Substitutions in a minibinder against an Enterobacter Tsi6 domain-containing protein

The target is a Tsi6 domain-containing protein from Enterobacter.

Target sequence: MRKENYTALDYINDAIDAINHRLEQNPIFSLYVMAKNQLDYIKSILVGIEKDKGKLHTLNLGVLASKEFHTTDAELAQHLSNANYIASQMLQGLKIILPHEQDLEYLKRQRRYRK

Starting binder sequence: VKYEITDEDMELMKKNLPEHQVKSTAYIRAQVAKGKATEEAIRTNLKHAIAYSERAYKETGNEELRELKEKLERELAQ

In silico complex, binder last:
């Protein structure tokens, strides 16, 4: 799926896929387990199963991305950073601005369609 | 990449690194011994062990941790 059609759920599912891949290789690394549990919680809110958003302020995906994975696993760090950005907007109850929607160059290329 | 974590390395890690990293390294070490570890898992484990060894060295000044970090960097580079 191309990113211009991405939803918040698509970003969260990509992060879950990334963390699941790593858990298959190292299921006991607690940082992966911690990230997985937090991503599952975010997803449960997005799909409407979980109605209690109160735990959103306790998540540490941003710290995991910047302090634990930034230098060791940049791909995972980006996924967790994207998920953290989405979760922070869900906590505020505002319209979610997706990570790709802030890329002005990406948006400029989208305008060069048709004709 | 080489993965040659000795019992001596593991004891140094147990004394100085967070428990979650020690357990992760012990797990990957066992998987390597069984021929089950992927190169991706090995590289990731080495990168985390390097980062935590450097952090612990900066906090304590223990030269054994700097030597461990440099050993692990050489293993990752191979």
């Amino acid at each position: 799926m191309r990113k211009e059609n991405y939803t918040a759920l698509d970003y969260i599912n990509d992060a879950i896929d990334a963390i699941n891949h790593r858990l298959e290789q190292n299921p006991i690394f607690s940082l992966y387990v911690m990230a997985k549990n937090q991503l599952d919680y975010i997803k449960s809110i997005l799909v409407g199963i979980e109605k209690d958003k109160g735990k959103l302020h306790t998540l540490n995906l941003g710290v995991l991305a910047s302090k634990e994975f930034h230098t060791t696993d940049a791909e995972l760090a980006q996924h967790l950073s994207n998920a953290n950005y989405i979760a922070s907007q869900m906590l505020q109850g505002l319209k979610i601005i997706l990570p790709h929607e802030q890329d002005l160059e990406y948006l400029k290329r989208q305008r060069r369609y048709r004709k | 990449v080489k993965y040659e974590i000795t019992d001596e390395d593991m004891e140094l890690m147990k004394k100085n690194l967070p428990e979650h990293q020690v357990k992760s390294t012990a797990y990957i070490r066992a998987q390597v011994a069984k021929g089950k570890a992927t190169e991706e898992a090995i590289r990731t484990n080495l990168k985390h062990a390097i980062a935590y060894s450097e952090r612990a060295y900066k906090e304590t000044g223990n030269e054994e941790l700097r030597e461990l970090k440099e050993k692990l960097e050489r293993e990752l580079a191979q």

All structures and binding changes here are computed predictions, not measurements.

Trial 1. The short version for A41S+H48Q: predicted binding is worse than for the starting design, which remains the incumbent. Binder Ser41 rests against target Gln25, as alanine does. On helix 3, binder His48 contacts target Phe29, Phe69 and Thr72 and hydrogen bonds to Thr72, whereas Gln48 loses that bond and the Phe69 contact. This points to position 48, although neither substitution is isolated.

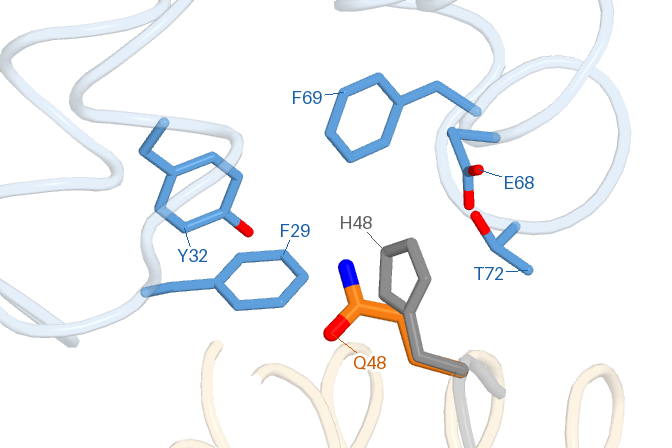
H48Q near target Phe29, Phe69 and Thr72, with the old side chain gray, the new one orange and target residues blue. Dashes in these pictures mark polar contacts in a single prediction; the text counts only contacts that most of the models share.

Trial 2. The S24L+K47T variant's affinity is estimated to be far lower than the incumbent's. Binder Ser24, on helix 2, hydrogen bonds to target Asn26 and lies against Phe29, while binder Lys47, on helix 3, meets target Thr72. The variant cannot be placed reliably. Leucine's bulk and lack of a hydroxyl may suit this target loop poorly, but Thr47 could also contribute.

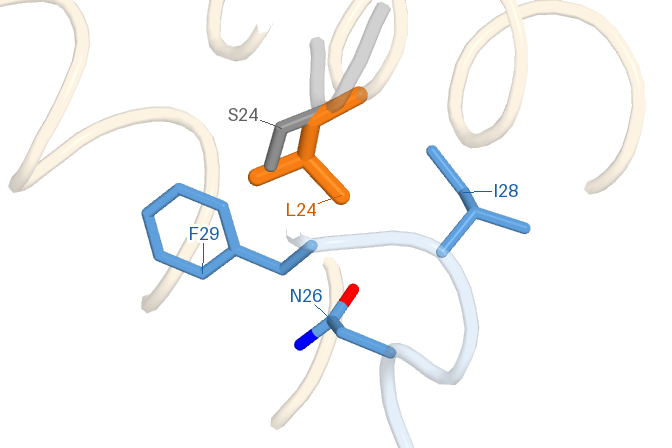
S24L beside target Asn26, Ile28 and Phe29.

Trial 3. Introducing H20E+I28M is predicted to decrease affinity sharply. Both positions lie on binder helix 2, where His20 contacts target Phe29 and Leu31, and Ile28 contacts target Asn26. No dependable bound arrangement emerges. A carboxylate is plausibly a poor neighbour for those hydrophobic side chains, though its effect cannot be separated from the methionine's.

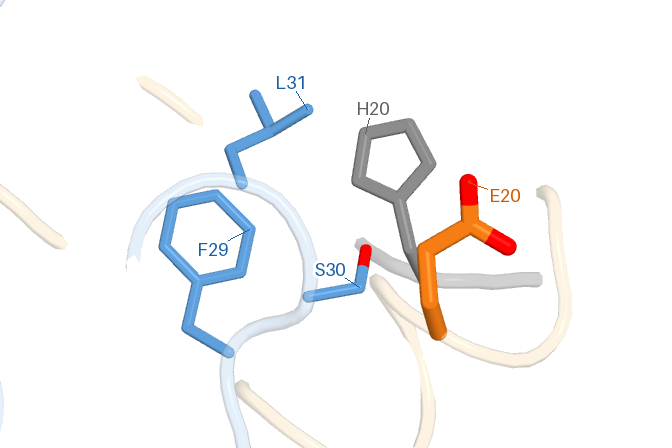
H20E beside target Phe29, Ser30 and Leu31.

Trial 4. Relative to the incumbent, H20Y is expected to make a much poorer binder. Here the loss belongs to a single substitution. Binder His20 sits against target Phe29 and Leu31, but with tyrosine the binding geometry becomes uncertain. An aromatic ring alone is apparently insufficient, and the larger one may not fit.

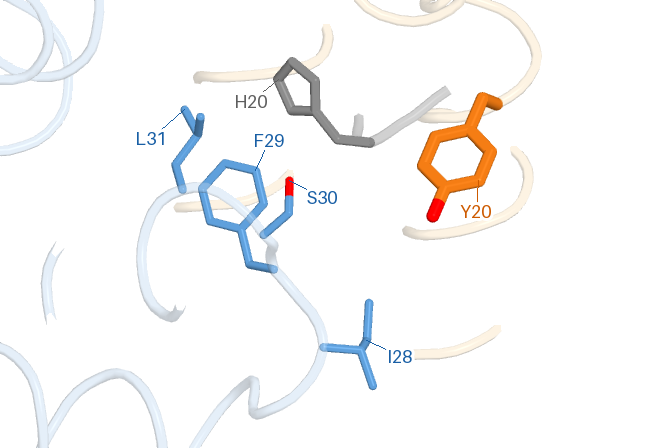
H20Y laid onto the earlier design's pose, with target Ile28, Phe29, Ser30 and Leu31.

Trial 5. After E11A+H48L, the predicted affinity is higher, and this variant becomes the incumbent. Binder position 11, on helix 1, has no persistent target contact as either residue. Binder Leu48 retains the contacts with target Phe29, Phe69 and Thr72 while giving up histidine's hydrogen bond. A nonpolar side chain probably suits the phenylalanines well enough to outweigh that loss, though Ala11 may help indirectly.

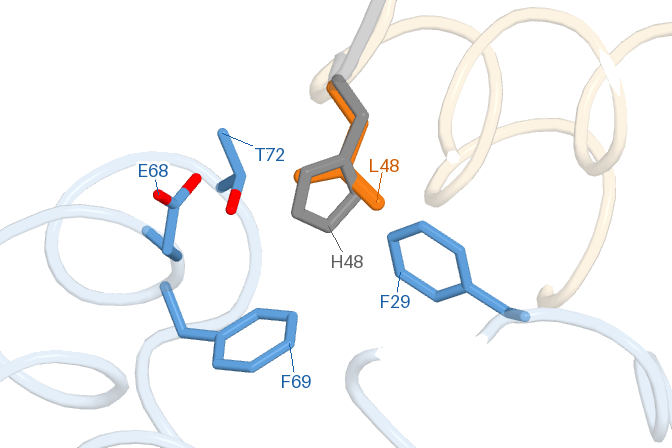
H48L among target Phe29, Glu68, Phe69 and Thr72.

Trial 6. The short version for H20Y+Q21M: much worse predicted binding. In the incumbent, binder His20 leans on target Phe29 and Leu31, and neighbouring binder Gln21 only grazes Phe29. The variant has no trustworthy placement. Methionine offers more hydrophobic surface near the target ring, but it does not rescue the tyrosine.

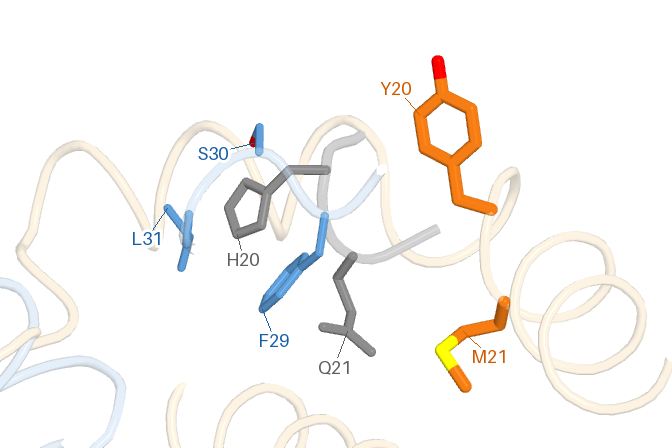
H20Y+Q21M laid onto the earlier design's pose, with target Phe29, Ser30 and Leu31.

Trial 7. The H20N+K47N variant's affinity is estimated to be far below the incumbent's. Binder Asn20 keeps target Phe29 and gains a hydrogen bond to Ser30, but loses Leu31. Binder Asn47 settles against target Thr72, which lysine only brushes in this incumbent. Elsewhere, binder Leu48 loses target Phe69. The new contacts seem a poor exchange for the hydrophobic packing.

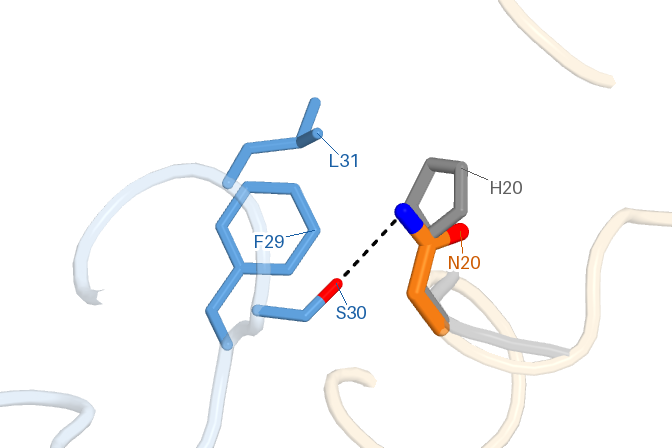
H20N beside target Phe29, Ser30 and Leu31.

Trial 8. Introducing H20Y alone, now on the E11A+H48L background, greatly decreases the computed affinity. The fit of binder His20 against target Phe29 and Leu31 again gives way to an unreliable complex. The gain from trial 5 does not appear to make tyrosine tolerable here.

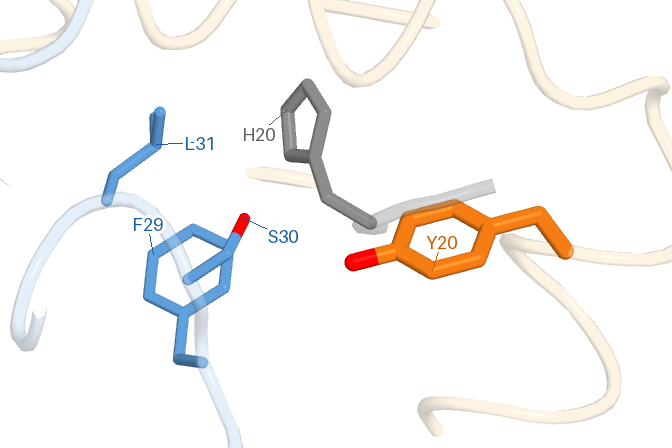
H20Y superimposed on the earlier design's pose, near target Phe29, Ser30 and Leu31.

Trial 9. Relative to the incumbent, I28V+N45M gives a much poorer predicted binder. Shortening binder Ile28 to valine leaves only a glancing contact with target Asn26. Binder position 45, on helix 3, makes no lasting target contact before or after, yet binder Leu48 loses target Phe69. Either substitution might shift how the helices sit, and the contacts do not say which.

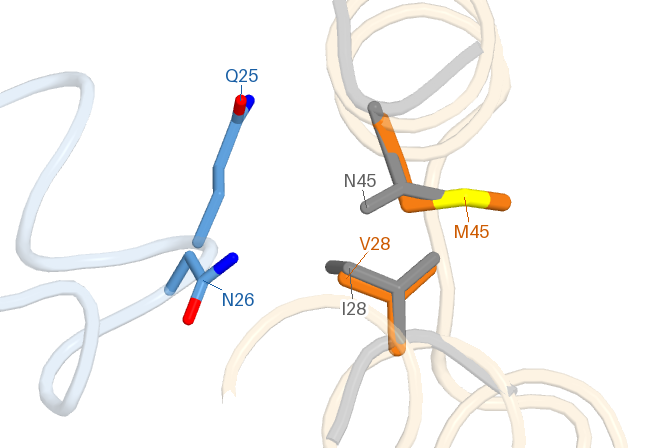
I28V+N45M with target Gln25 and Asn26.

Trial 10. After K14A+A51H, the modelled affinity is higher, and both substitutions join the incumbent. Binder Ala51, on helix 3, scarcely reaches target Thr72. His51 packs against it and hydrogen bonds to target Glu68 and the Lys67 backbone, while binder Tyr52 gains packing against Glu68. The longer polar side chain plausibly bridges a gap to this target helix. Binder position 14, on helix 1, makes no steady contact either way, but an indirect contribution remains possible.

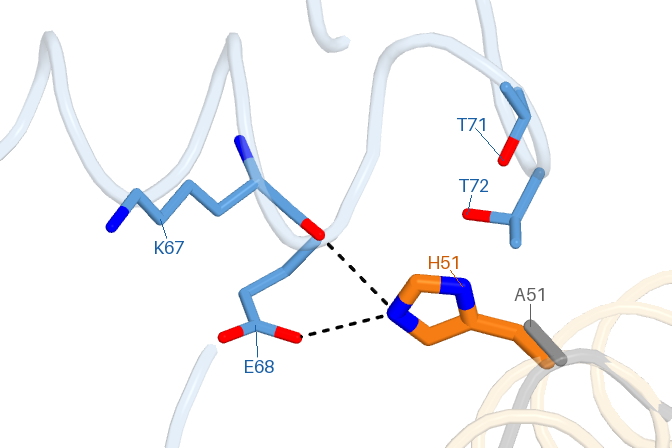
A51H beside target Lys67, Glu68, Thr71 and Thr72.

Trial 11. The short version for K47Q+L48I: binding is predicted to be much worse. Binder Gln47 keeps little of lysine's contact with target Thr72, and binder Ile48 holds target Phe29 but loses Phe69 and Thr72. Binder His51 also loses its bond to the target Lys67 backbone, and binder Tyr52 its packing against target Glu68. Isoleucine branches closer to the backbone than leucine, so shape may matter alongside hydrophobicity, although Gln47 confounds the comparison.

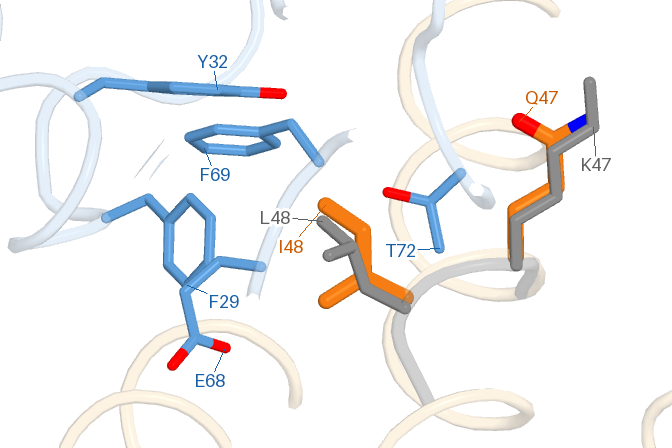
K47Q+L48I near target Phe29, Tyr32, Phe69 and Thr72.

Trial 12. The Y52N variant's affinity is estimated to be higher than the incumbent's, so it is carried forward. Binder Tyr52, on helix 3, hydrogen bonds to and lies against target Glu68, whereas Asn52 hardly meets it. Those lost contacts do not explain the gain. One possibility is that the smaller residue leaves Glu68 better placed for binder Arg55, with which it forms a salt bridge in the new incumbent.

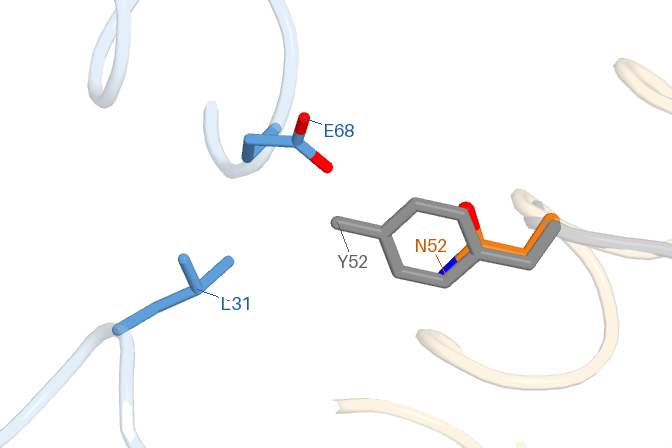
Y52N with target Leu31 and Glu68.

Trial 13. Introducing T38H+H51S is predicted to decrease affinity steeply. In the incumbent, binder loop residue Thr38 hydrogen bonds to target Gln25, and binder His51 bonds to the target Lys67 backbone and contacts Thr72. The variant's position on the target is unresolved. Serine may be too short to replace His51, and histidine may not reproduce threonine's bonding geometry.

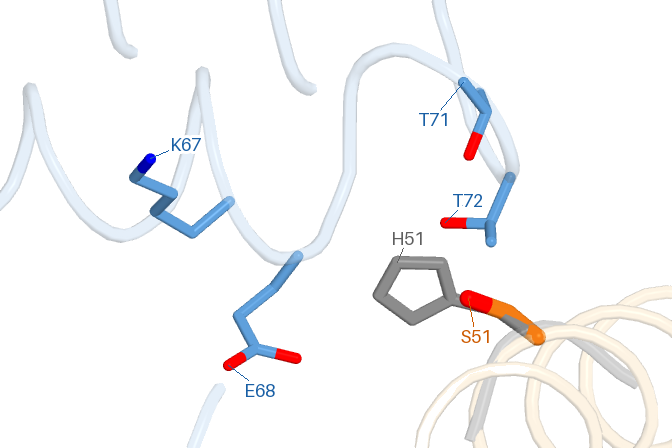
H51S laid onto the earlier design's pose, with target Lys67, Glu68 and Thr72.

Trial 14. Relative to the incumbent, S24V+R55N is expected to bind far more weakly. Valine lacks the hydroxyl of binder Ser24, which bonds to target Asn26 beside Phe29. Asparagine lacks the charge and reach of binder Arg55, which engages target Glu68 and the Lys67 backbone. No reliable complex is obtained, and either loss could be responsible.

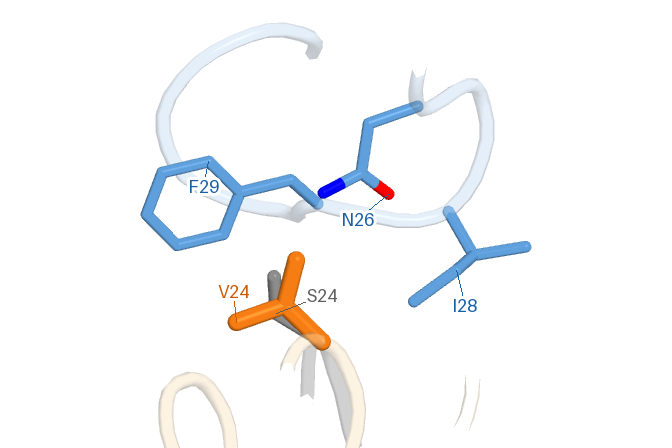
S24V beside target Asn26, Ile28 and Phe29.

Trial 15. After L48M+R55E, the computed affinity is far lower. Binder Met48 preserves leucine's contacts with target Phe29, Phe69 and Thr72. Binder Glu55 loses both the salt bridge to target Glu68 and the bond to the Lys67 backbone, and binder Glu40 stops packing against target Gln25. Charge reversal near Glu68 is the likelier cause, but methionine is not tested alone.

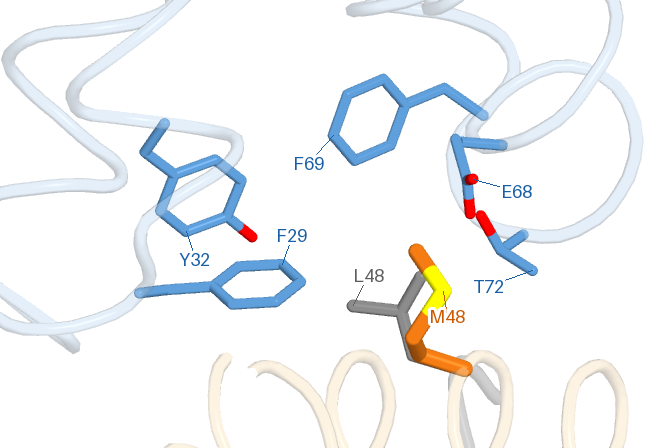
L48M among target Phe29, Tyr32, Phe69 and Thr72.

Trial 16. The short version for L48P: worse predicted binding. Binder Pro48 retains target Phe29 but loses Phe69 and Thr72. The hydrogen bonds from binder Glu40 to target Gln25 and from binder Arg55 to target Lys67 also go. In exchange, the binder Ala41 backbone bonds to Gln25, and binder Thr44 bonds to target Asn26 and contacts Tyr32. Proline probably distorts helix 3, and the new contacts do not compensate.

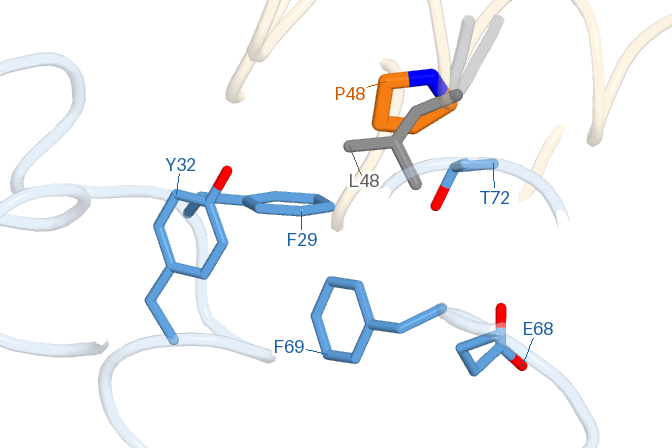
L48P among target Phe29, Tyr32, Phe69 and Thr72.

Trial 17. The H20K+A41S variant's affinity is estimated to be much lower than the incumbent's. Beforehand, binder His20 contacts target Phe29 and Leu31, and binder Ala41, on helix 3, contacts target Gln25. Afterwards the docking is too uncertain to read. Both substitutions add charge or polarity at packing positions, which may be costly.

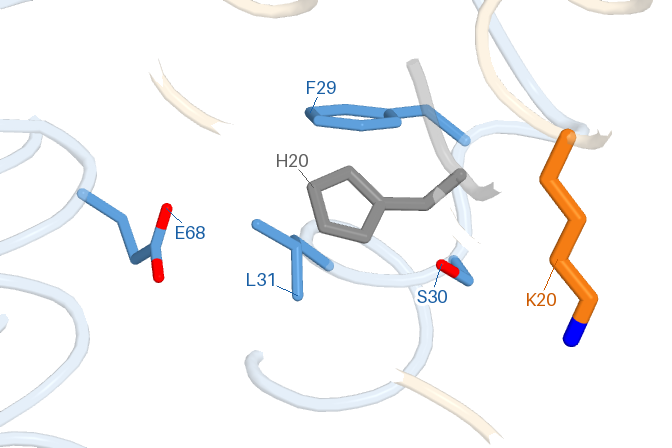
H20K with target Phe29, Ser30, Leu31 and Glu68.

Trial 18. Introducing H20K+L48Q decreases the predicted affinity, and the incumbent stands. Binder Lys20 keeps histidine's contacts with target Phe29 and Leu31, presumably through its aliphatic stem, so lysine does not always prevent a defined complex. Binder Gln48 keeps target Phe29 and Thr72 and gains a hydrogen bond to Tyr32, but loses Phe69. That echoes trial 1, though either substitution may account for the decline.

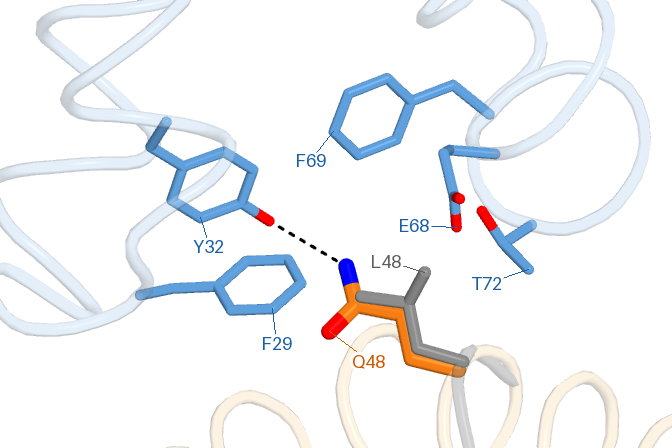
L48Q among target Phe29, Tyr32, Phe69 and Thr72.

The best design overall is the trial 12 variant. It carries E11A+K14A+H48L+A51H+Y52N and is predicted to bind far better than the starting design.

Final binder sequence: VKYEITDEDMALMAKNLPEHQVKSTAYIRAQVAKGKATEEAIRTNLKLAIHNSERAYKETGNEELRELKEKLERELAQ

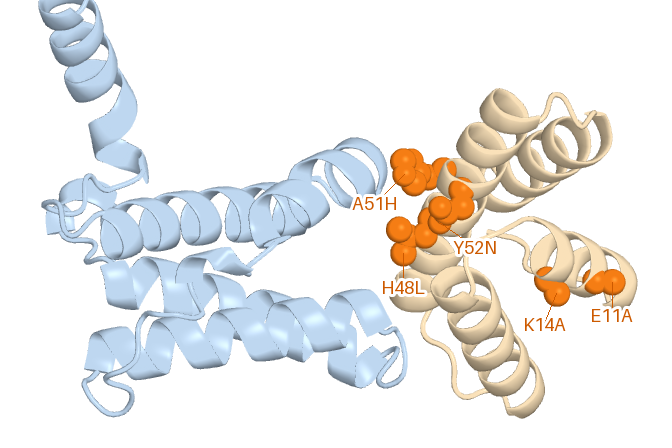
The whole final complex, with the target pale blue, the binder pale orange and the side chains that differ from the start as orange spheres.

The predictions favor a binder that engages target Phe29 from both helix 2 and helix 3. On helix 2, that means histidine at position 20 against target Phe29 and Leu31, a small hydrogen-bonding serine at 24, and isoleucine at 28 against target Asn26. Every variant altering these positions fares worse, although only H20Y is tested alone. Binder Tyr27 covers target Asn26 to Ile28, binder Thr38, Glu40 and Ala41 gather around target Gln25, and Glu40 also bonds to target His21. Their individual importance is untested.

On helix 3, the predictions favor leucine at 48, reaching target Phe29, Phe69 and Thr72, with binder Lys47 also against Thr72. They also favor histidine at 51 for the target Lys67 backbone, asparagine over tyrosine at 52, and a long, positively charged arginine at 55 facing target Glu68. The clearest things to avoid are tyrosine at 20 and proline at 48. Paired substitutions also argue against bulkier nonpolar residues at 24, removing or reversing the charge at 55, and trading contact with target Leu31 or Phe69 for a new hydrogen bond.